Q: What is the target, and where does the binder sit on it?

A: The target is an ACT domain-containing protein. The binder, a nanobody, lies across its β-sheet and reaches a neighbouring helix and the C-terminal tail. All structures and binding outcomes here are computed, not measured.

Q: These are the starting sequences, each numbered sequentially rather than by an antibody scheme.

Target: MSAEDGKRRLFLLRAPDEPDALPRVLNVVALLQARIRRIEAEPVGDGLSIRLEIEDAGEDKAEALARRLEASPFVRRLAFGWQGGLSPAN

Nanobody: QVQLQESGGGLVQPGGSLRLSCAASGFTLSDFPISWVRQAPGEGREWVSTIMEDPYDTYYADSVKGRFTIARDNVKNTLYLLMDSLKSDDTAVYYCARTRKNSVLSFYWGQGTQVTVSS

The predicted pose of the binder on its target:
Amino acid sequence: MSAEDGKRRLFLLRAPDEPDALPRVLNVVALLQARIRRIEAEPVGDGLSIRLEIEDAGEDKAEALARRLEASPFVRRLAFGWQGGLSPAN
Amino acid sequence: QVQLQESGGGLVQPGGSLRLSCAASGFTLSDFPISWVRQAPGEGREWVSTIMEDPYDTYYADSVKGRFTIARDNVKNTLYLLMDSLKSDDTAVYYCARTRKNSVLSFYWGQGTQVTVSS
């Protein structure tokens, strides 16, 4: 399987629109040694919308990243998906 | 109890349009991010689009951007996917899913609706 086709985990975040919001998100990604394939951040309303795609390195890493992001006081909303490749958890 | 029910799929020619619906019960749609996901035969599930609690906060997979529109009707508690310029690669079963805030392992899924784009 090619690394680009269907081997990404998607995290959609809403954070405060403050200068340290994106660095804090990136710090969590770095702590879990997740490889970023795409990140986009834009102001939306009174917050910052972040689209984060990481290389899929297994369900355990994806779950750990999601749990760490959800525990962050700067993450107001989290949606999760995936692009191709893997069976859904259900 | 949380339930999601998709409808509106069908057979359409390339270049055609469809509107999918996802009726939600047991929760208020605007309180959660909601996604459309599709699965072609023999393939894994592919994320298509997400609408956040704020209805202007929408996201699309690159393969559908500019052609598909996600929308929500809070009065009917119903999610929509408006699909234009359909291609054969869009052939799949389409599901709506409530993305859980705190878990990558669990989703509430509907039964799916088949979209077939045949040339």

Call the best design so far the template. What does the replacement F107S do to it?

A: F107, in the binder's CDR3, rests against target F80 and W82. The mutant ranks lower, so the template stays. Its position on the target is uncertain, but a small polar serine probably cannot stand in for a ring beside two aromatic side chains.

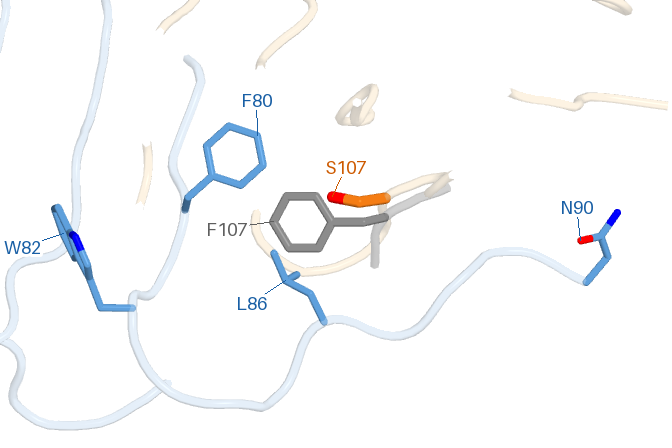
F107S near target F80, W82, L86 and N90, with the old side chain gray, the new one orange and target residues blue. The close-ups each come from a single predicted structure, whose polar contacts are dashed; a bond that most other predictions lack is treated as absent in the text.

Q: What about N102R together with Y108N?

A: Both are in CDR3, where N102 grazes target E70 and Y108 grazes target N90. The pair is predicted to be tolerated, with no gain, and is not kept. Neither new residue holds a contact, and binder P33 loses its contact with target A79. Placing an arginine near a glutamate does not guarantee a salt bridge.

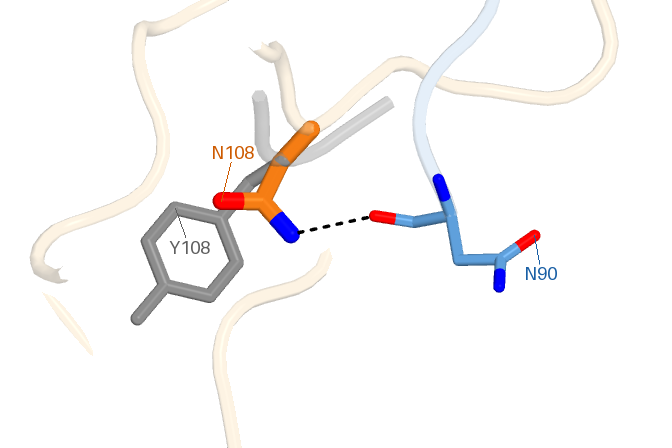
Y108N beside target N90.

Q: And Y108T alone?

A: This removes the same glancing contact with target N90. Predicted affinity is about the same, and the template keeps Y108. The threonine only brushes target A89, so both mutants suggest that this ring adds little to the interface.

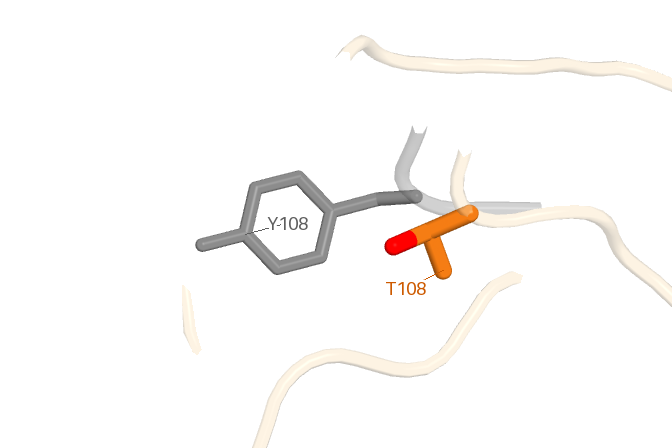
Y108T, with no target residue close enough to be drawn.

Q: How do Y59W and K101N fare together?

A: Y59, in CDR2, lies against target L12 and hydrogen-bonds to target S49. K101, in CDR3, just reaches target E70 and R76. The mutant ranks level with the template and is set aside. W59 spreads over target L12, S49, I50 and R51 without the hydrogen bond, N101 has no stable contact, and binder M52 picks up target L12. Broader packing may offset the lost bond, though the two replacements cannot be separated.

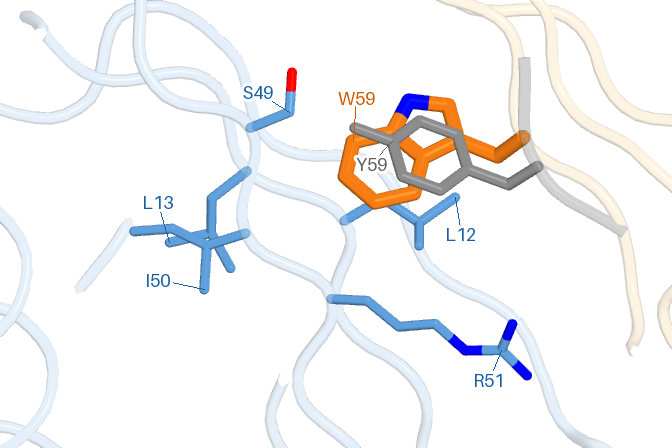
Y59W among target L12, L13, S49, I50 and R51.

Q: What happens with R100Y?

A: R100, in CDR3, makes only marginal contact with E70 on the target helix. The replacement is predicted to be damaging and is dropped. No reliable bound arrangement emerges. Positive charge near the helix's glutamates may matter, but so faint a contact does not explain the result.

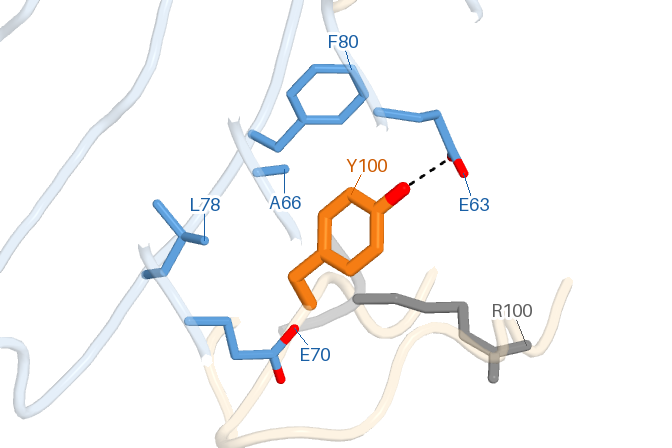
R100Y near target E63, A66, E70, L78 and F80.

Q: And T99I with S103D?

A: In CDR3, T99 leans on target F80, while S103 has no regular partner. The modelled interaction gets weaker, so neither is kept. The mutant cannot be placed with confidence. Isoleucine might crowd the sheet, or aspartate might be repelled by the helix's glutamates, but neither can be singled out.

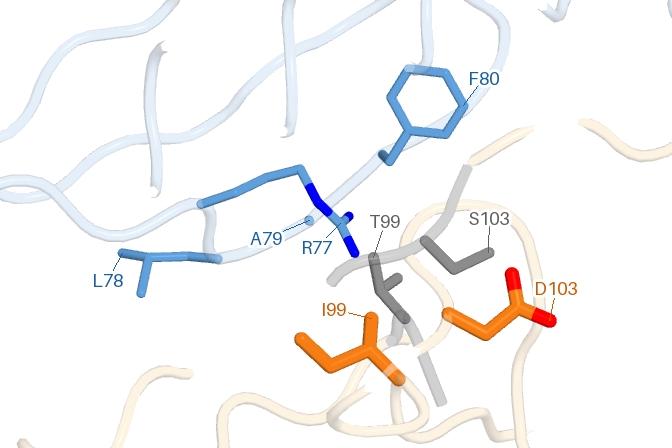
T99I and S103D with target R77, L78, A79 and F80.

Q: What does S106V do?

A: S106, also in CDR3, has no lasting contact with the target. Predicted affinity is lower, and serine stays. The mutant's placement is uncertain, so contacts offer no explanation. One possibility is that a β-branched valine alters the loop between binder L105 and F107, both of which touch the target.

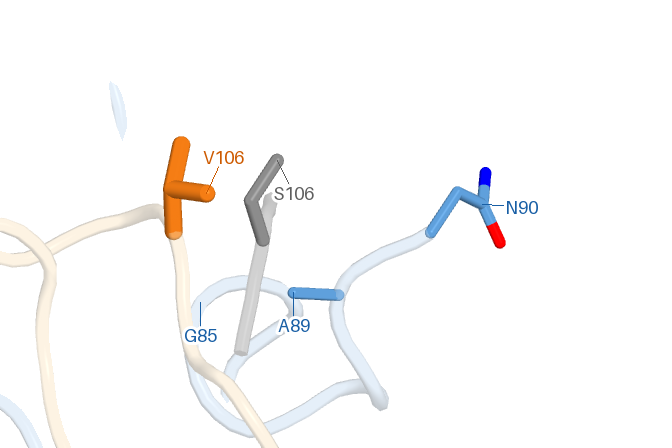
S106V near target G85, A89 and N90.

Q: What about S103I with F107L?

A: S103 has no steady partner, and F107 is the ring against target F80 and W82. This mutant ranks far lower and is discarded. There is no dependable model of its complex. Taken with F107S, it suggests that even a hydrophobic leucine may not replace the ring, although S103I could share the blame.

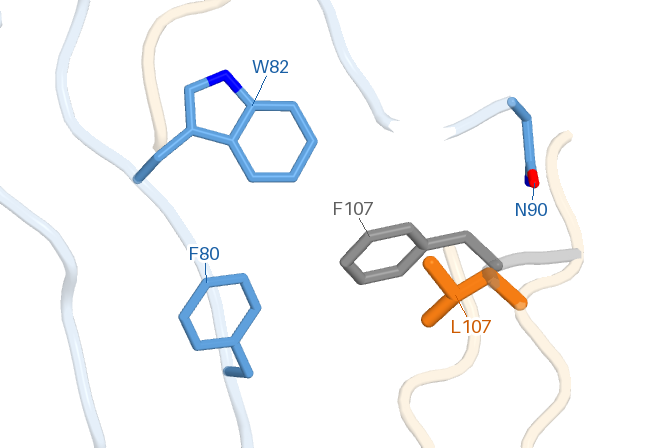
F107L, with the mutant laid onto the template's pose, beside target F80, W82 and N90.

Q: How does E53D fare?

A: Binder E53, in CDR2, forms a salt bridge with target R77. The replacement is predicted to be advantageous, and this mutant becomes the template. Aspartate keeps the charge on a side chain one carbon shorter, yet it shows no consistent target contact in this model. The contacts therefore leave the gain unexplained.

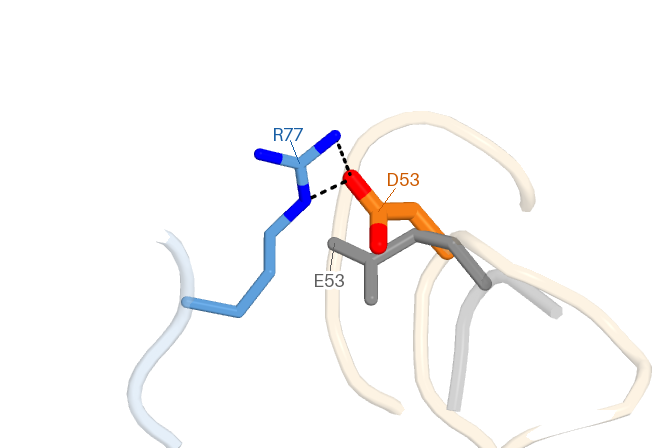
E53D beside target R77.

Q: On that template, what do R100I and F107K do?

A: Here binder R100 skims target N90, and F107 sits against target F80. Predicted affinity is much lower, and the template is unchanged. The mutant has no well-defined binding position. Burying a charged lysine against an aromatic surface is probably costly, but both positions also fare badly when replaced singly, so either could contribute.

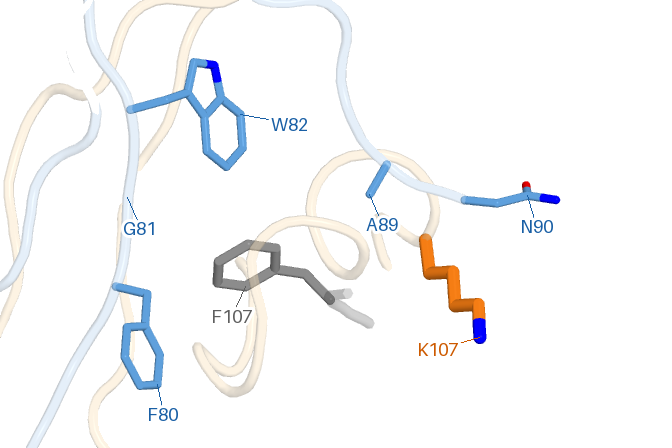
F107K, with the mutant laid onto the template's pose, near target F80, G81, W82, A89 and N90.

Q: And D57V?

A: D57, in CDR2, makes a salt bridge with target R14 and a hydrogen bond to target S49. The modelled interaction gets stronger, and V57 joins D53 in the template. Valine nestles against target R14, binder W47 gains contact with target L12, and binder Y59 loses its hydrogen bond to target S49. Arginine has a hydrocarbon stem as well as a charged tip, and nonpolar contact with it may be worth more here than polar bonds that require stripping water from an aspartate.

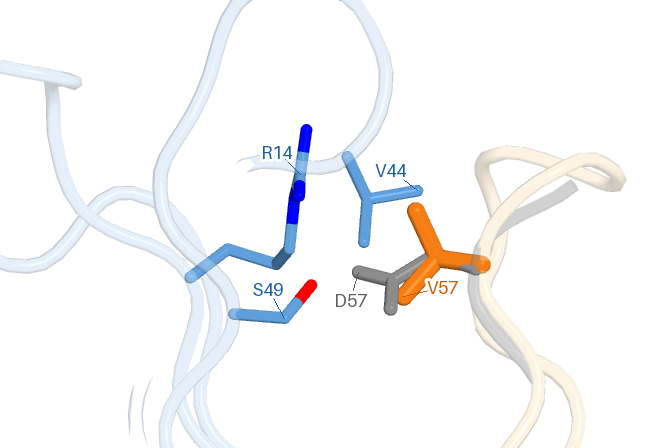
D57V with target R14, V44 and S49.

Q: What does Y59E do?

A: Binder Y59 now covers target L12 and S49 and hydrogen-bonds to the backbone of target L13. The mutant ranks lower, so tyrosine stays. E59 still touches target L12 and gains a salt bridge with target R51, but the backbone bond goes, as does binder W47's contact with L12. Since the mutant carrying tryptophan here is tolerated, this position seems to suit a broad ring better than a complementary charge.

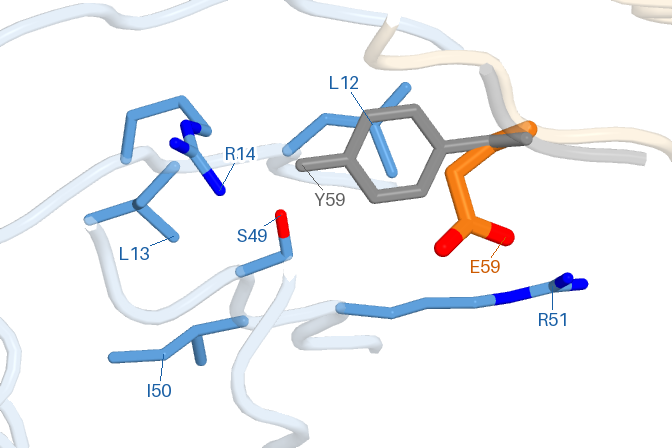
Y59E among target L12, L13, R14, S49, I50 and R51.

Q: What about S103Q?

A: In this template, binder S103 lightly touches E63 on the target helix. The replacement is predicted to be neutral and is not carried forward. Glutamine finds no stable partner, and binder W109 loses contact with target W82 at no evident net cost. Position 103 probably lies at the rim of the interface.

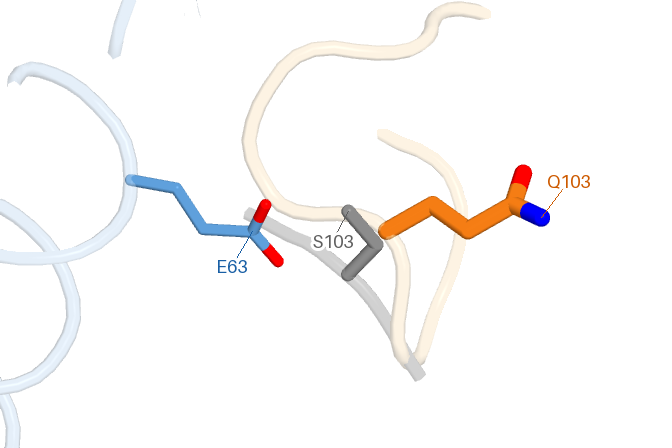
S103Q near target E63.

Q: And P33M?

A: P33, in CDR1, fits against target R77 and A79. The modelled interaction weakens, and proline stays. Methionine keeps those contacts and adds target L78, but elsewhere binder M52, V104 and L105 lose contact with target A79, F80 and A62, respectively. The longer side chain may prop the neighbouring loops away from the target.

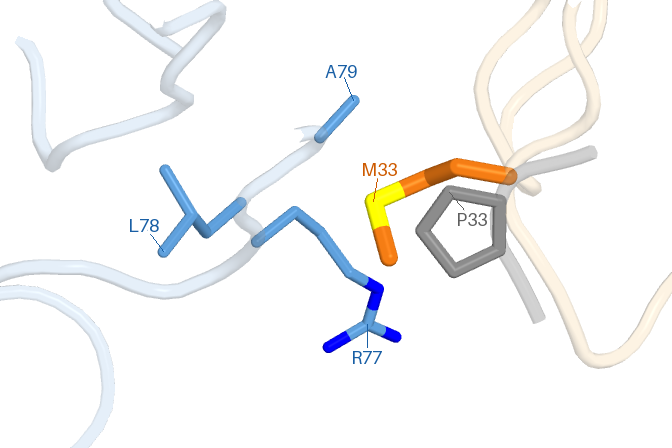
P33M against target R77, L78 and A79.

Q: What happens with D53K?

A: In the current template's model, binder D53 lies against target R77 and forms a salt bridge with it. The replacement is predicted to be severely damaging and is rejected. Lysine still touches that arginine, which puts two positive charges together. Repulsion in place of attraction is the likely cause, consistent with both acidic residues doing better here.

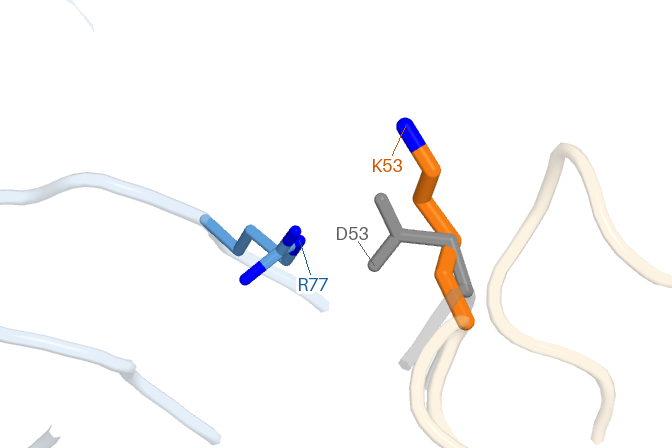
D53K beside target R77.

Q: How about S103K?

A: The serine has just its slight contact with target E63. The mutant ranks about the same, leaving the template as it is. Lysine passes close to target E59, E63 and R67 without engaging them firmly, and binder M52 shifts from target R77 to R14. A flexible, exposed charge probably gains little near this mix of acidic and basic residues.

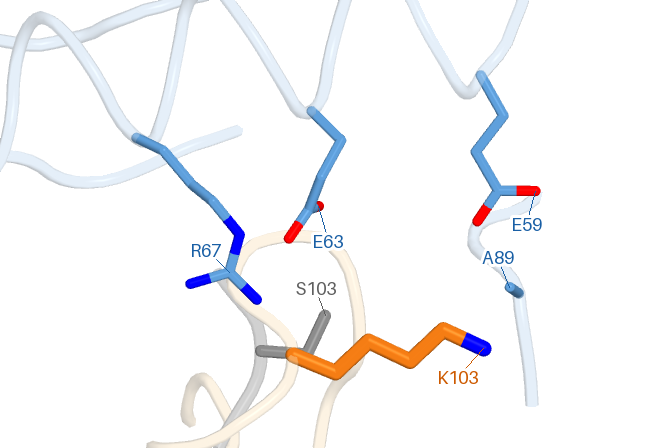
S103K near target E59, E63, R67 and A89.

Q: What do T99Q and V104P do together?

A: In this template's CDR3, T99 has no persistent contact, while V104 rests on target A66 and F80. Predicted affinity is far higher, and the mutant becomes the template. Q99 hydrogen-bonds to the backbone of target L78 and F80 and lies along A79 and F80, while P104 meets target R67. The backbone of binder R45 gains hydrogen bonds to target W82 and S87, and binder M52 reaches target R14. Binder W47, Y59 and W109 lose contact with target R51, S49 and W82, respectively.

Glutamine's amide can both donate and accept hydrogen bonds, which suits an exposed strand edge, and proline may stiffen the loop. Neither replacement appears alone, so the credit belongs to the pair.

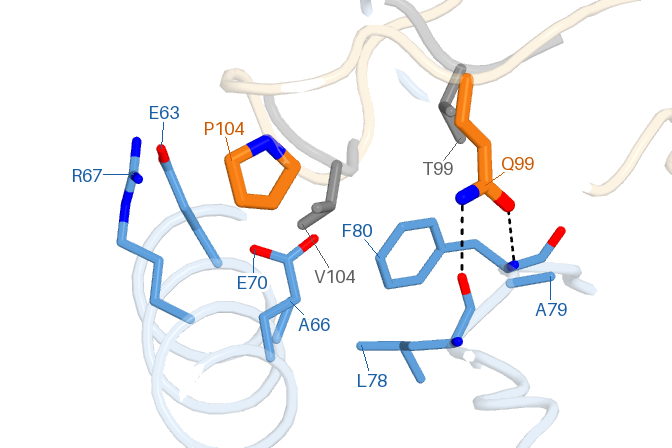
V104P and T99Q with target E63, A66, R67, E70, L78, A79 and F80.

Q: Which design ranks highest overall?

A: The one carrying E53D, D57V, T99Q and V104P. It ranks far above the start, and its interface is predicted with confidence.

Final design: QVQLQESGGGLVQPGGSLRLSCAASGFTLSDFPISWVRQAPGEGREWVSTIMDDPYVTYYADSVKGRFTIARDNVKNTLYLLMDSLKSDDTAVYYCARQRKNSPLSFYWGQGTQVTVSS

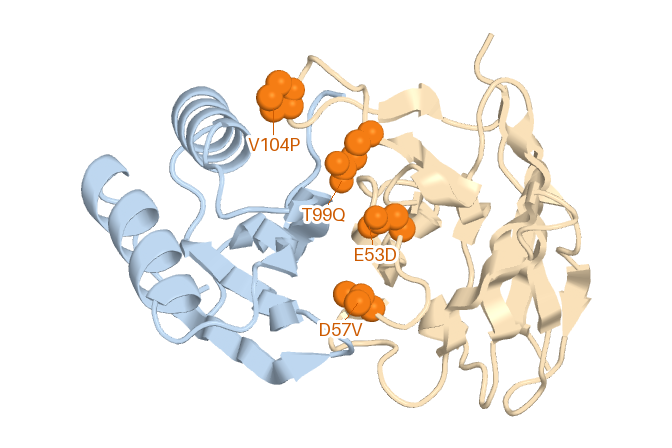
The whole final complex, with the target pale blue, the binder pale orange and the side chains that differ from the start as orange spheres.

Q: So what does this target want from a binder?

A: The predictions favor a nonpolar cover for its sheet. Binder W47, T50, M52 and Y59 gather around target L12, binder P33 and M52 meet target A79, and binder V37, W47 and F107 surround target W82. Binder L105 spans the helix and target F80. Aromatic rings are favored at binder positions 59 and 107, and compact proline over methionine at 33.

Around that core, the models favor aspartate at 53 facing target R77, valine at 57 against target R14, and glutamine at 99 bonding to the strand backbone, paired with proline at 104. Binder D54 forms a salt bridge with target R14, and binder D62 with target R38 and R51, though no mutant tests them.

The predictions argue against a positive charge at binder position 53, against trading the ring at 59 for a salt bridge, and against assuming that R100 or S106 is free to change because it makes little contact. Positions 103 and 108 accept some polar replacements, but with no predicted gain.